The target is the iron-sulfur cluster insertion protein ErpA from Acetoanaerobium.

Target sequence: MSITVDKKASDELKSILSEKNINTDTLRIFLSGMGSSGPMFNLAQDEAKDSDLKVEFEGLNFVVDKTLVSQYDGFEVLYVEQGDMGGVYVQALNVGESSGCSSCSGCS

Starting nanobody, numbered sequentially rather than by an antibody scheme: QVQLVESGGGLVQAGGSLRLSCAASGFTIEGRAIAWYRQAPGKEREWVAAIGAILDGTKYADSVKGRFTISRDNAKNTVYLQMNSLKPEDTAVYYCYVNRPSSYWGQGTQVTVSA

Predicted structure:
Amino acid sequence: MSITVDKKASDELKSILSEKNINTDTLRIFLSGMGSSGPMFNLAQDEAKDSDLKVEFEGLNFVVDKTLVSQYDGFEVLYVEQGDMGGVYVQALNVGESSGCSSCSGCS
Amino acid sequence: QVQLVESGGGLVQAGGSLRLSCAASGFTIEGRAIAWYRQAPGKEREWVAAIGAILDGTKYADSVKGRFTISRDNAKNTVYLQMNSLKPEDTAVYYCYVNRPSSYWGQGTQVTVSA
Repeated sequence: MSITVDKKASDELKSILSEKNINTDTLRIFLSGMGSSGPMFNLAQDEAKDSDLKVEFEGLNFVVDKTLVSQYDGFEVLYVEQGDMGGVYVQALNVGESSGCSSCSGCS
Repeated sequence: QVQLVESGGGLVQAGGSLRLSCAASGFTIEGRAIAWYRQAPGKEREWVAAIGAILDGTKYADSVKGRFTISRDNAKNTVYLQMNSLKPEDTAVYYCYVNRPSSYWGQGTQVTVSA
């Protein structure tokens, strides 16, 4: 139960950081809000803390509070192809921050 | 009800600038990818720019790179397209678009660039 990072997502994140002149290699996964389909997660630049789980992937460090990992059983940083709207997304493993599900009565 | 409303279009001389706005209602734009498309008369709709859900990453079509800038203001629930150095070939109806959780298009705003 950890953070899983897709290679294409990592490459896209590096591109985004470069364009924005962000000189950190550490990104925090955090709960950004609650949507109609469940929790929404995002990334922000931050420094690792003692309370974090930290995973390094190809020069980037991904951190997330261990309590959040316990609550959601882990996270995926994915690149999702959606035509011209493709991009990086962060999903929890447990609660089905599922991109395709507007109602969860029939999903899973 | 989900709604996207574009505004800010108009007639402008070549070399001029316009800023388009896309106001969202019925959902929050924060944490969602939003894109601009355009359709010139007699042509297929083409992608122009997108702002991503994560770190507000931006992408641009080659034809507009360096001239157009997409941005978002989460407090106003609005996405912007700043268009600089406009050319007659930029003349089109400009649409904003969201595809999560469902696909939805705005009504479009006309941009006309005269030579």

All structures and binding effects here are computed predictions, not experimental measurements.

## Candidate 1

Is K59Q+N99L harmful or helpful to the starting nanobody?

Result: Harmful, the model predicts, so the starting design remains the reference. In CDR2, K59 forms a salt bridge with target E12 and a hydrogen bond to the G86 backbone. In CDR3, N99 hydrogen-bonds to target Q82 and rests against M85. The candidate has no reliable pose, but losing lysine's charge or asparagine's polar group could explain the decline.

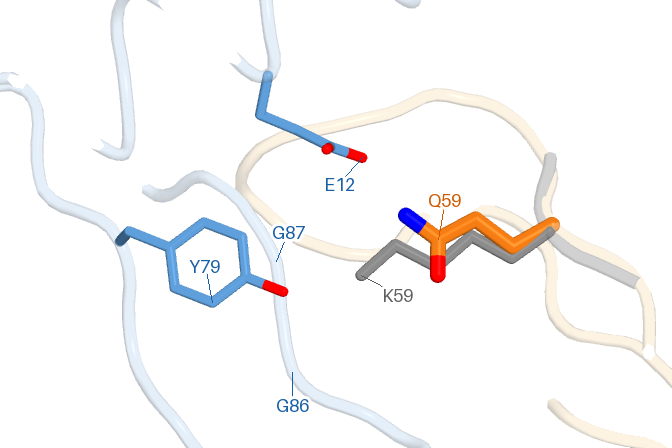
K59Q overlaid on the reference pose, with the old side chain gray, the new one orange and target E12, Y79 and G86 blue. Only one of the repeated predictions is pictured each time, with dashes for its possible hydrogen bonds; a bond that most other predictions lack is treated as absent in the text.

## Candidate 2

Does I54T+D56E retain, exceed or fall short of the reference's binding?

Result: It roughly retains it in the prediction, and the reference stands. In CDR2, I54 packs against target N42, L43 and V88, while D56 bonds to K20 through a backbone hydrogen bond. Threonine keeps isoleucine's branching and glutamate keeps aspartate's charge, which may explain the tolerance, although the new pose is uncertain.

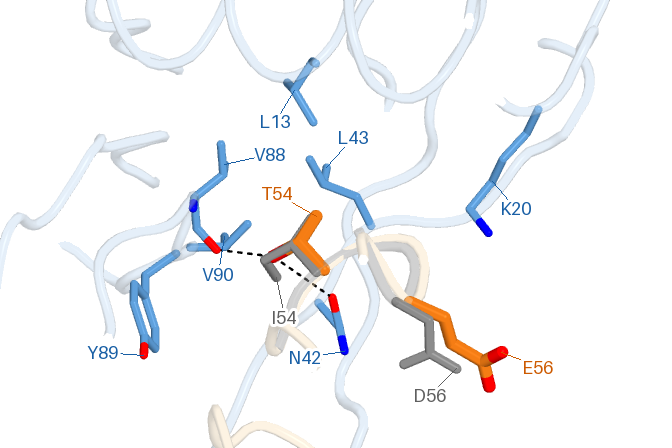
I54T+D56E with target K20, N42, L43 and V88.

## Candidate 3

How does A33W+G52Y rate: helps, hurts or neutral?

Result: It helps predicted binding and becomes the reference. A33 in CDR1 only grazes the target, and G52 in CDR2 makes no lasting contact. Both new rings lie against target M85, G86 and G87, with W33 also reaching V80 and Y52 hydrogen-bonding to the G86 backbone. Glycines leave the backbone accessible, plausibly suiting flat aromatic partners.

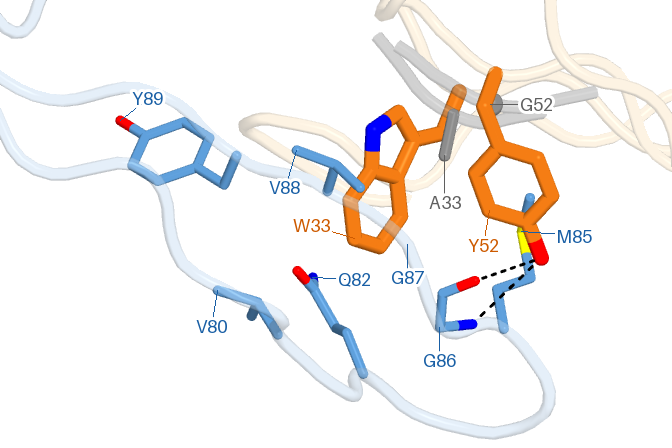
A33W+G52Y with target V80, M85, G86 and G87.

## Candidate 4

Would I54L+G57D be a step backward?

Result: Yes, predicted binding worsens sharply, and the pair is dropped. I54 sits against target N42, L43, V88 and V90, while G57 in CDR2 brushes I16 and K20. No dependable pose emerges. Leucine's different branching may fit poorly, or aspartate may be unwelcome beside the target's hydrophobic I16.

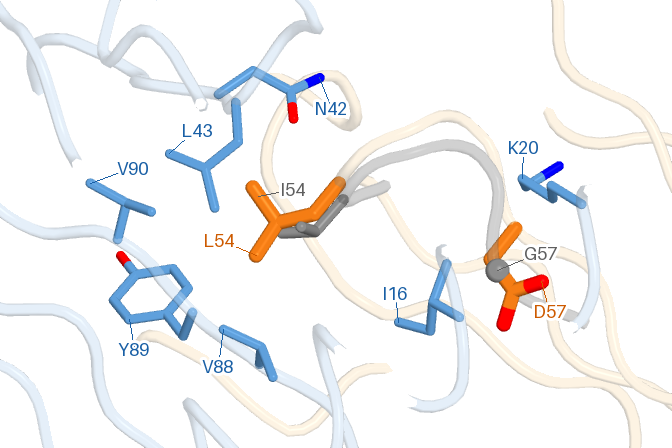
I54L+G57D with target I16, K20, L43 and V88.

## Candidate 5

Does G31N+G57N make the nanobody a weaker binder?

Result: Not weaker but stronger, as modelled, and it becomes the reference. G31 in CDR1 has no stable contact, whereas N31 hydrogen-bonds to target S32, including its backbone, and packs against S32 and M40. N57 settles against target I16, which glycine only brushes. Both asparagines add contact surface without charge, and either could account for the gain.

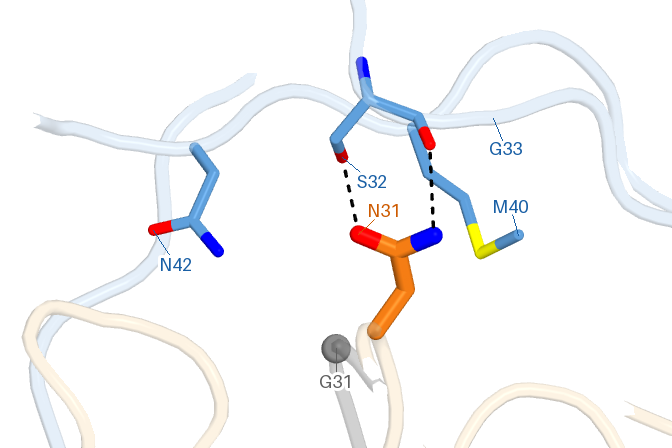
G31N with target S32, G33 and M40.

## Candidate 6

Is A53N+N99D harmful or helpful?

Result: Helpful, according to the prediction, and both substitutions carry forward. Position 53 in CDR2 keeps its backbone hydrogen bond to target N42. N99, which in this reference only rests against target Q82, gives way to an aspartate that hydrogen-bonds to it. A carboxylate is a good acceptor for glutamine's amide. The binder's W33 also gains contact with target Y89.

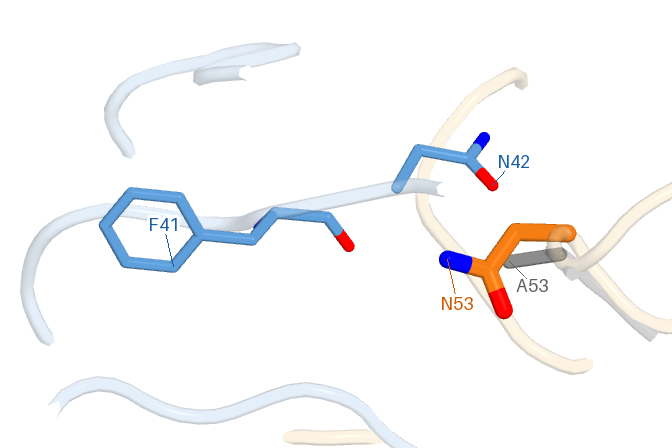
A53N with target F41 and N42.

## Candidate 7

Does D99E+P101R retain, exceed or fall short of the reference's binding?

Result: It falls far short in the model and is set aside. In the reference's CDR3, D99 bonds to target Q82 and P101 lies against S37. The candidate cannot be placed confidently. Glutamate may overreach Q82, or the loop may need proline's rigidity.

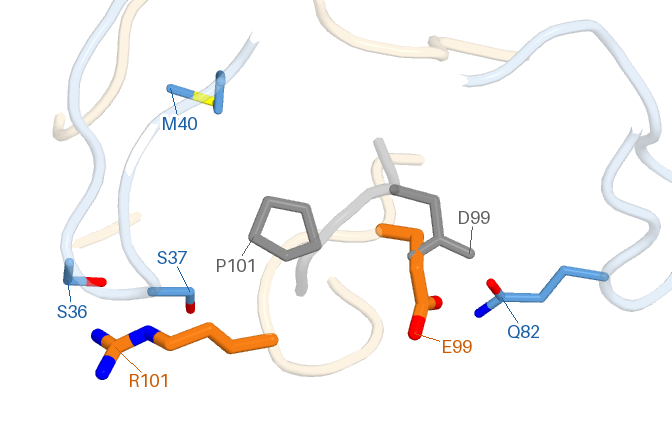
D99E+P101R overlaid on the reference pose, with target S37 and Q82.

## Candidate 8

How does E30S+R32Y+I54V rate: helps, hurts or neutral?

Result: It helps, by prediction, and becomes the reference. In CDR1, S30 grazes target N42 where E30 has no steady partner. Y32 packs against target M40, which R32 hardly reaches, and aromatic rings generally pair well with methionine. The smaller V54 keeps target L43 and V88 but releases N42.

The gain comes despite losing N31's bond to the target S32 backbone, W33's contact with target Y89 and P101's packing against target S37.

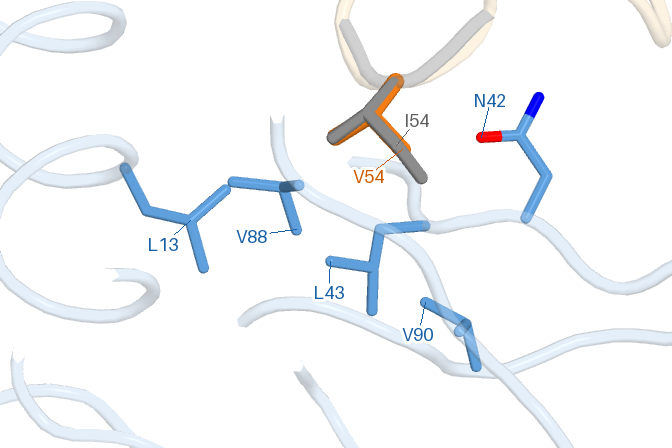
I54V with target N42, L43 and V88.

## Candidate 9

Would I34V+P101G be a step backward?

Result: Yes, a large predicted one, so the reference stays. I34 in CDR1 has no regular target contact, and P101 only skims target S36 and S37. These contacts do not explain the loss, and the new pose is unreliable. Glycine may make CDR3 too flexible.

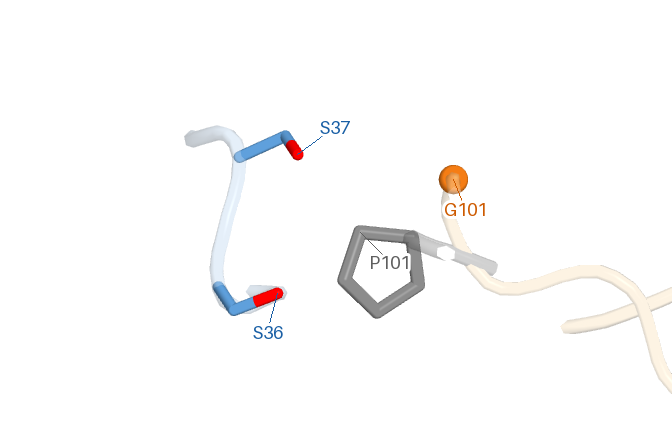
P101G overlaid on the reference pose, with target S36 and S37.

## Candidate 10

Does A35M+D56W make the nanobody a weaker binder?

Result: Yes, much weaker in the model, and it is discarded. M35 in CDR1 touches target M85 as alanine does, but the binder's W33 and Y97 lose that contact, suggesting crowding. W56 merely grazes target K20, giving up D56's backbone hydrogen bond and a negative charge near that lysine. K59 also loses a hydrogen bond to target Y79.

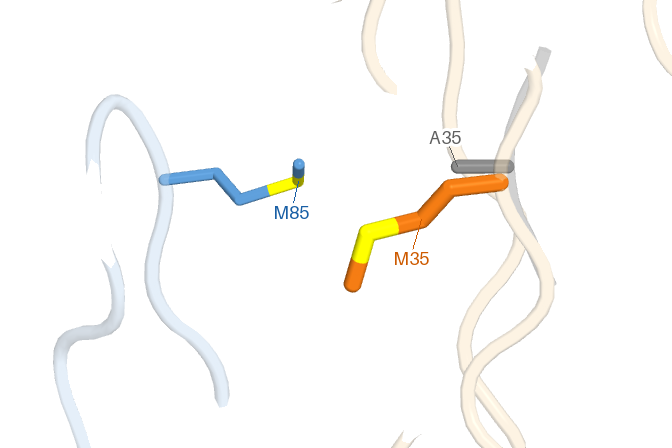
A35M with target M85.

## Candidate 11

Is Y32V+Y52H+N53G+D99S harmful or helpful?

Result: Very harmful, the model predicts, and none of it is kept. In the reference, Y32 meets target M40, Y52 covers M85 through G87, N53 engages N42 and D99 bonds to Q82. Every replacement is smaller, so lost reach is plausible, but without a trustworthy pose the cause remains open.

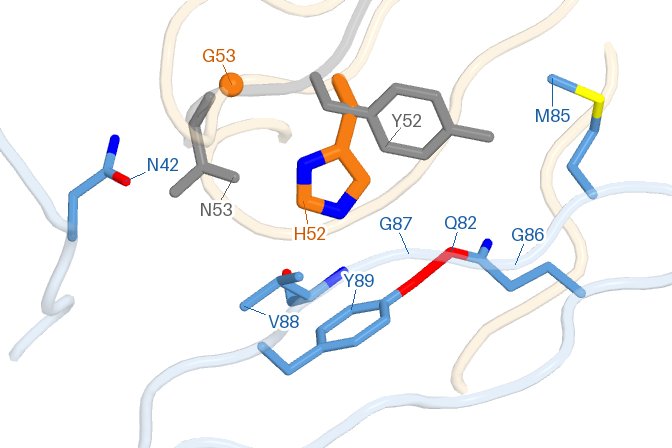
Y52H+N53G with target N42, M85, G86 and G87.

## Candidate 12

Does W33N+N53G retain, exceed or fall short of the reference's binding?

Result: Predicted binding falls far short, leaving the reference unchanged. N33 hydrogen-bonds to target Y89 but abandons tryptophan's packing across V80 and M85 through G87. G53 keeps the backbone bond to target N42 without asparagine's packing, and D99 loses its bond to target Q82. A new polar contact seems poor compensation for so much lost surface.

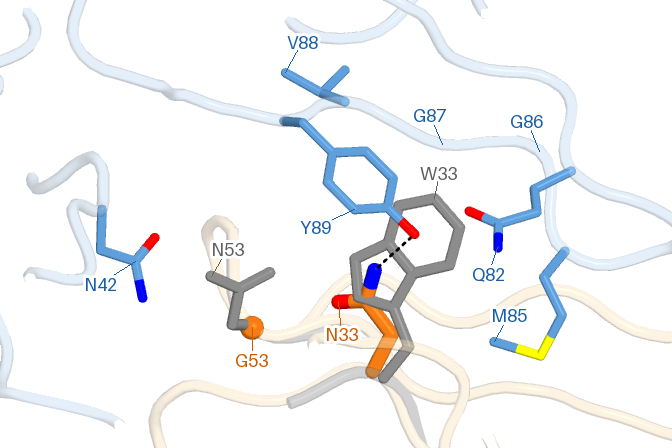
W33N+N53G with target N42, M85, G86 and Y89.

## Candidate 13

How does V54I+N57G+D99N rate: helps, hurts or neutral?

Result: It hurts predicted binding greatly and is not adopted. All are returns to starting residues. I54 regains target N42, and N99 still hydrogen-bonds to target Q82, though without a charge. The clearest loss is at 57, where glycine gives up the packing against target I16 and a hydrogen bond that N57 by now makes to E12. That loss may drive the decline, but it is not tested alone.

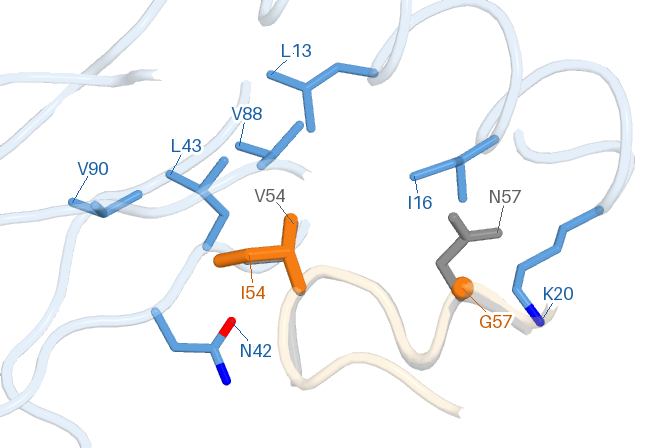
V54I+N57G with target I16, N42, L43 and V88.

## Candidate 14

Would N31L+W33N+Y52R+N57S be a step backward?

Result: Yes, computed binding worsens greatly, and the reference holds. L31 packs against target S32, G33 and M40 but loses the hydrogen bond to S32. N33 scarcely reaches target M85, and R52 keeps the G86 backbone bond without tyrosine's packing. S57 retains target I16 but not E12.

Elsewhere, Y32 gains a bond to the target S36 backbone, while framework Y37 loses target D84 and N53 stops packing against target N42. Removing both rings from the target's M85 stretch is probably costly.

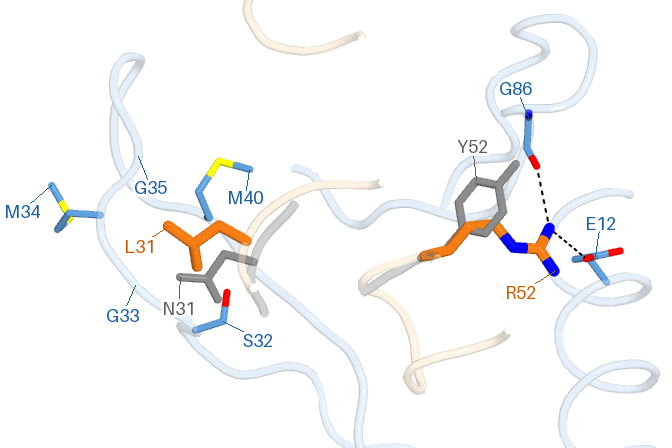
N31L+Y52R with target S32, M40 and G86.

## Candidate 15

Does I34V+R100A+S102G+S103D make the nanobody a weaker binder?

Result: No, it is predicted to be stronger and becomes the reference. In CDR3, A100 gives up R100's packing against target Y89, while positions 34, 102 and 103 make no steady target contact before or after. Contacts therefore do not explain the gain, which may reflect loop shape or charge. I34V is tolerated here, pointing to P101G as the likelier problem in candidate 9.

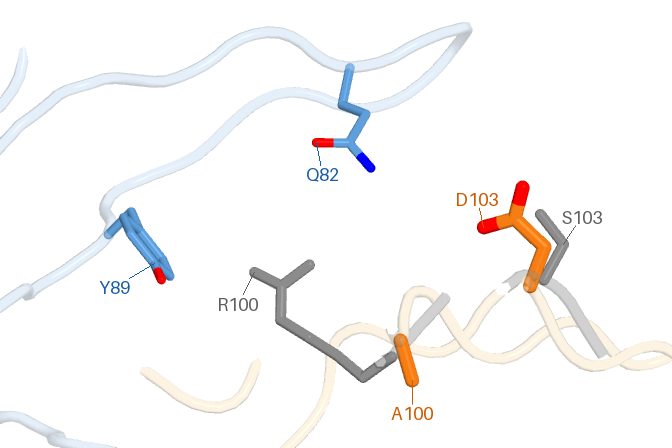
R100A+S103D with target Q82 and Y89.

## Candidate 16

Is W33Y+L55D+P101D harmful or helpful?

Result: Strongly harmful, as predicted, and it is rejected. In the reference, W33 spans target V80 and M85 through G87, L55 in CDR2 packs against helix residues I16 and L17, and P101 skims S37. No convincing pose emerges. A charge against that hydrophobic helix patch is a likely liability, though the smaller ring and lost proline may contribute.

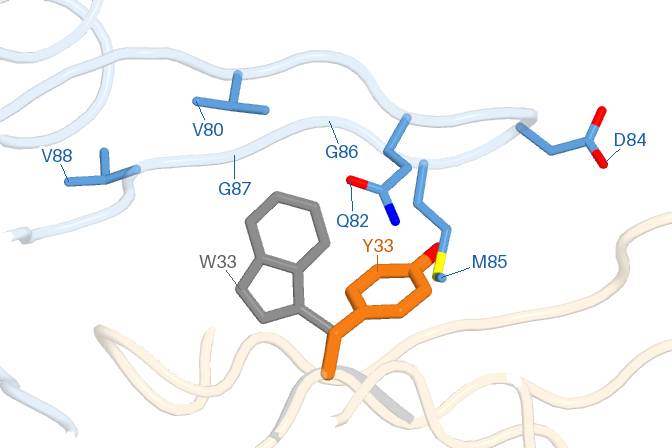
W33Y overlaid on the reference pose, with target V80, M85, G86 and G87.

## What the predictions favor

Candidate 15 is the best design overall, with a confidently modelled interface and far better predicted binding than the start.

Final sequence: QVQLVESGGGLVQAGGSLRLSCAASGFTISNYWVAWYRQAPGKEREWVAAIYNVLDNTKYADSVKGRFTISRDNAKNTVYLQMNSLKPEDTAVYYCYVDAPGDYWGQGTQVTVSA

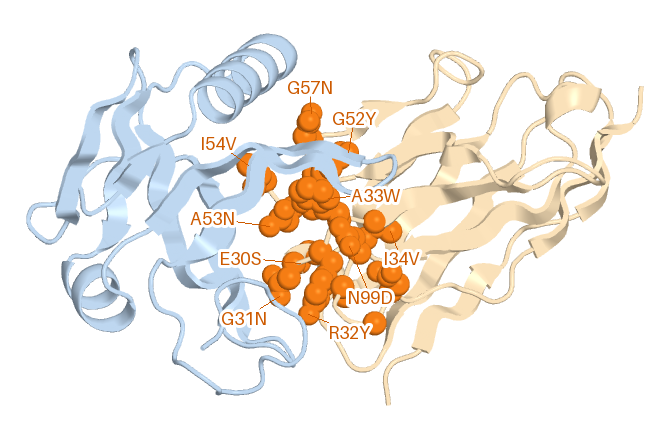
The whole final complex, with the target pale blue, the binder pale orange and side chains that differ from the start as orange spheres.

The predictions favor large aromatics at binder positions 33 and 52, covering target M85 through G87. The binder's small A35 and A50, together with Y97, also meet M85, while framework Y37 and W47 hold target D84. Compact hydrophobic V54 suits target L43 and V88, and L55 suits I16 and L17. The binder's N31 and Y32 engage target M40, with N31 also bonding to target S32.

Among the other polar contacts, the models favor binder N53 at target N42, D56 at K20, N57 and positively charged K59 at E12, and D99 at Q82.

They argue against shrinking the aromatics, adding bulk at binder positions 35 and 56, placing aspartate at 55 or 57, and replacing P101. Because substitutions are always tested in combination, each of these preferences is an inference.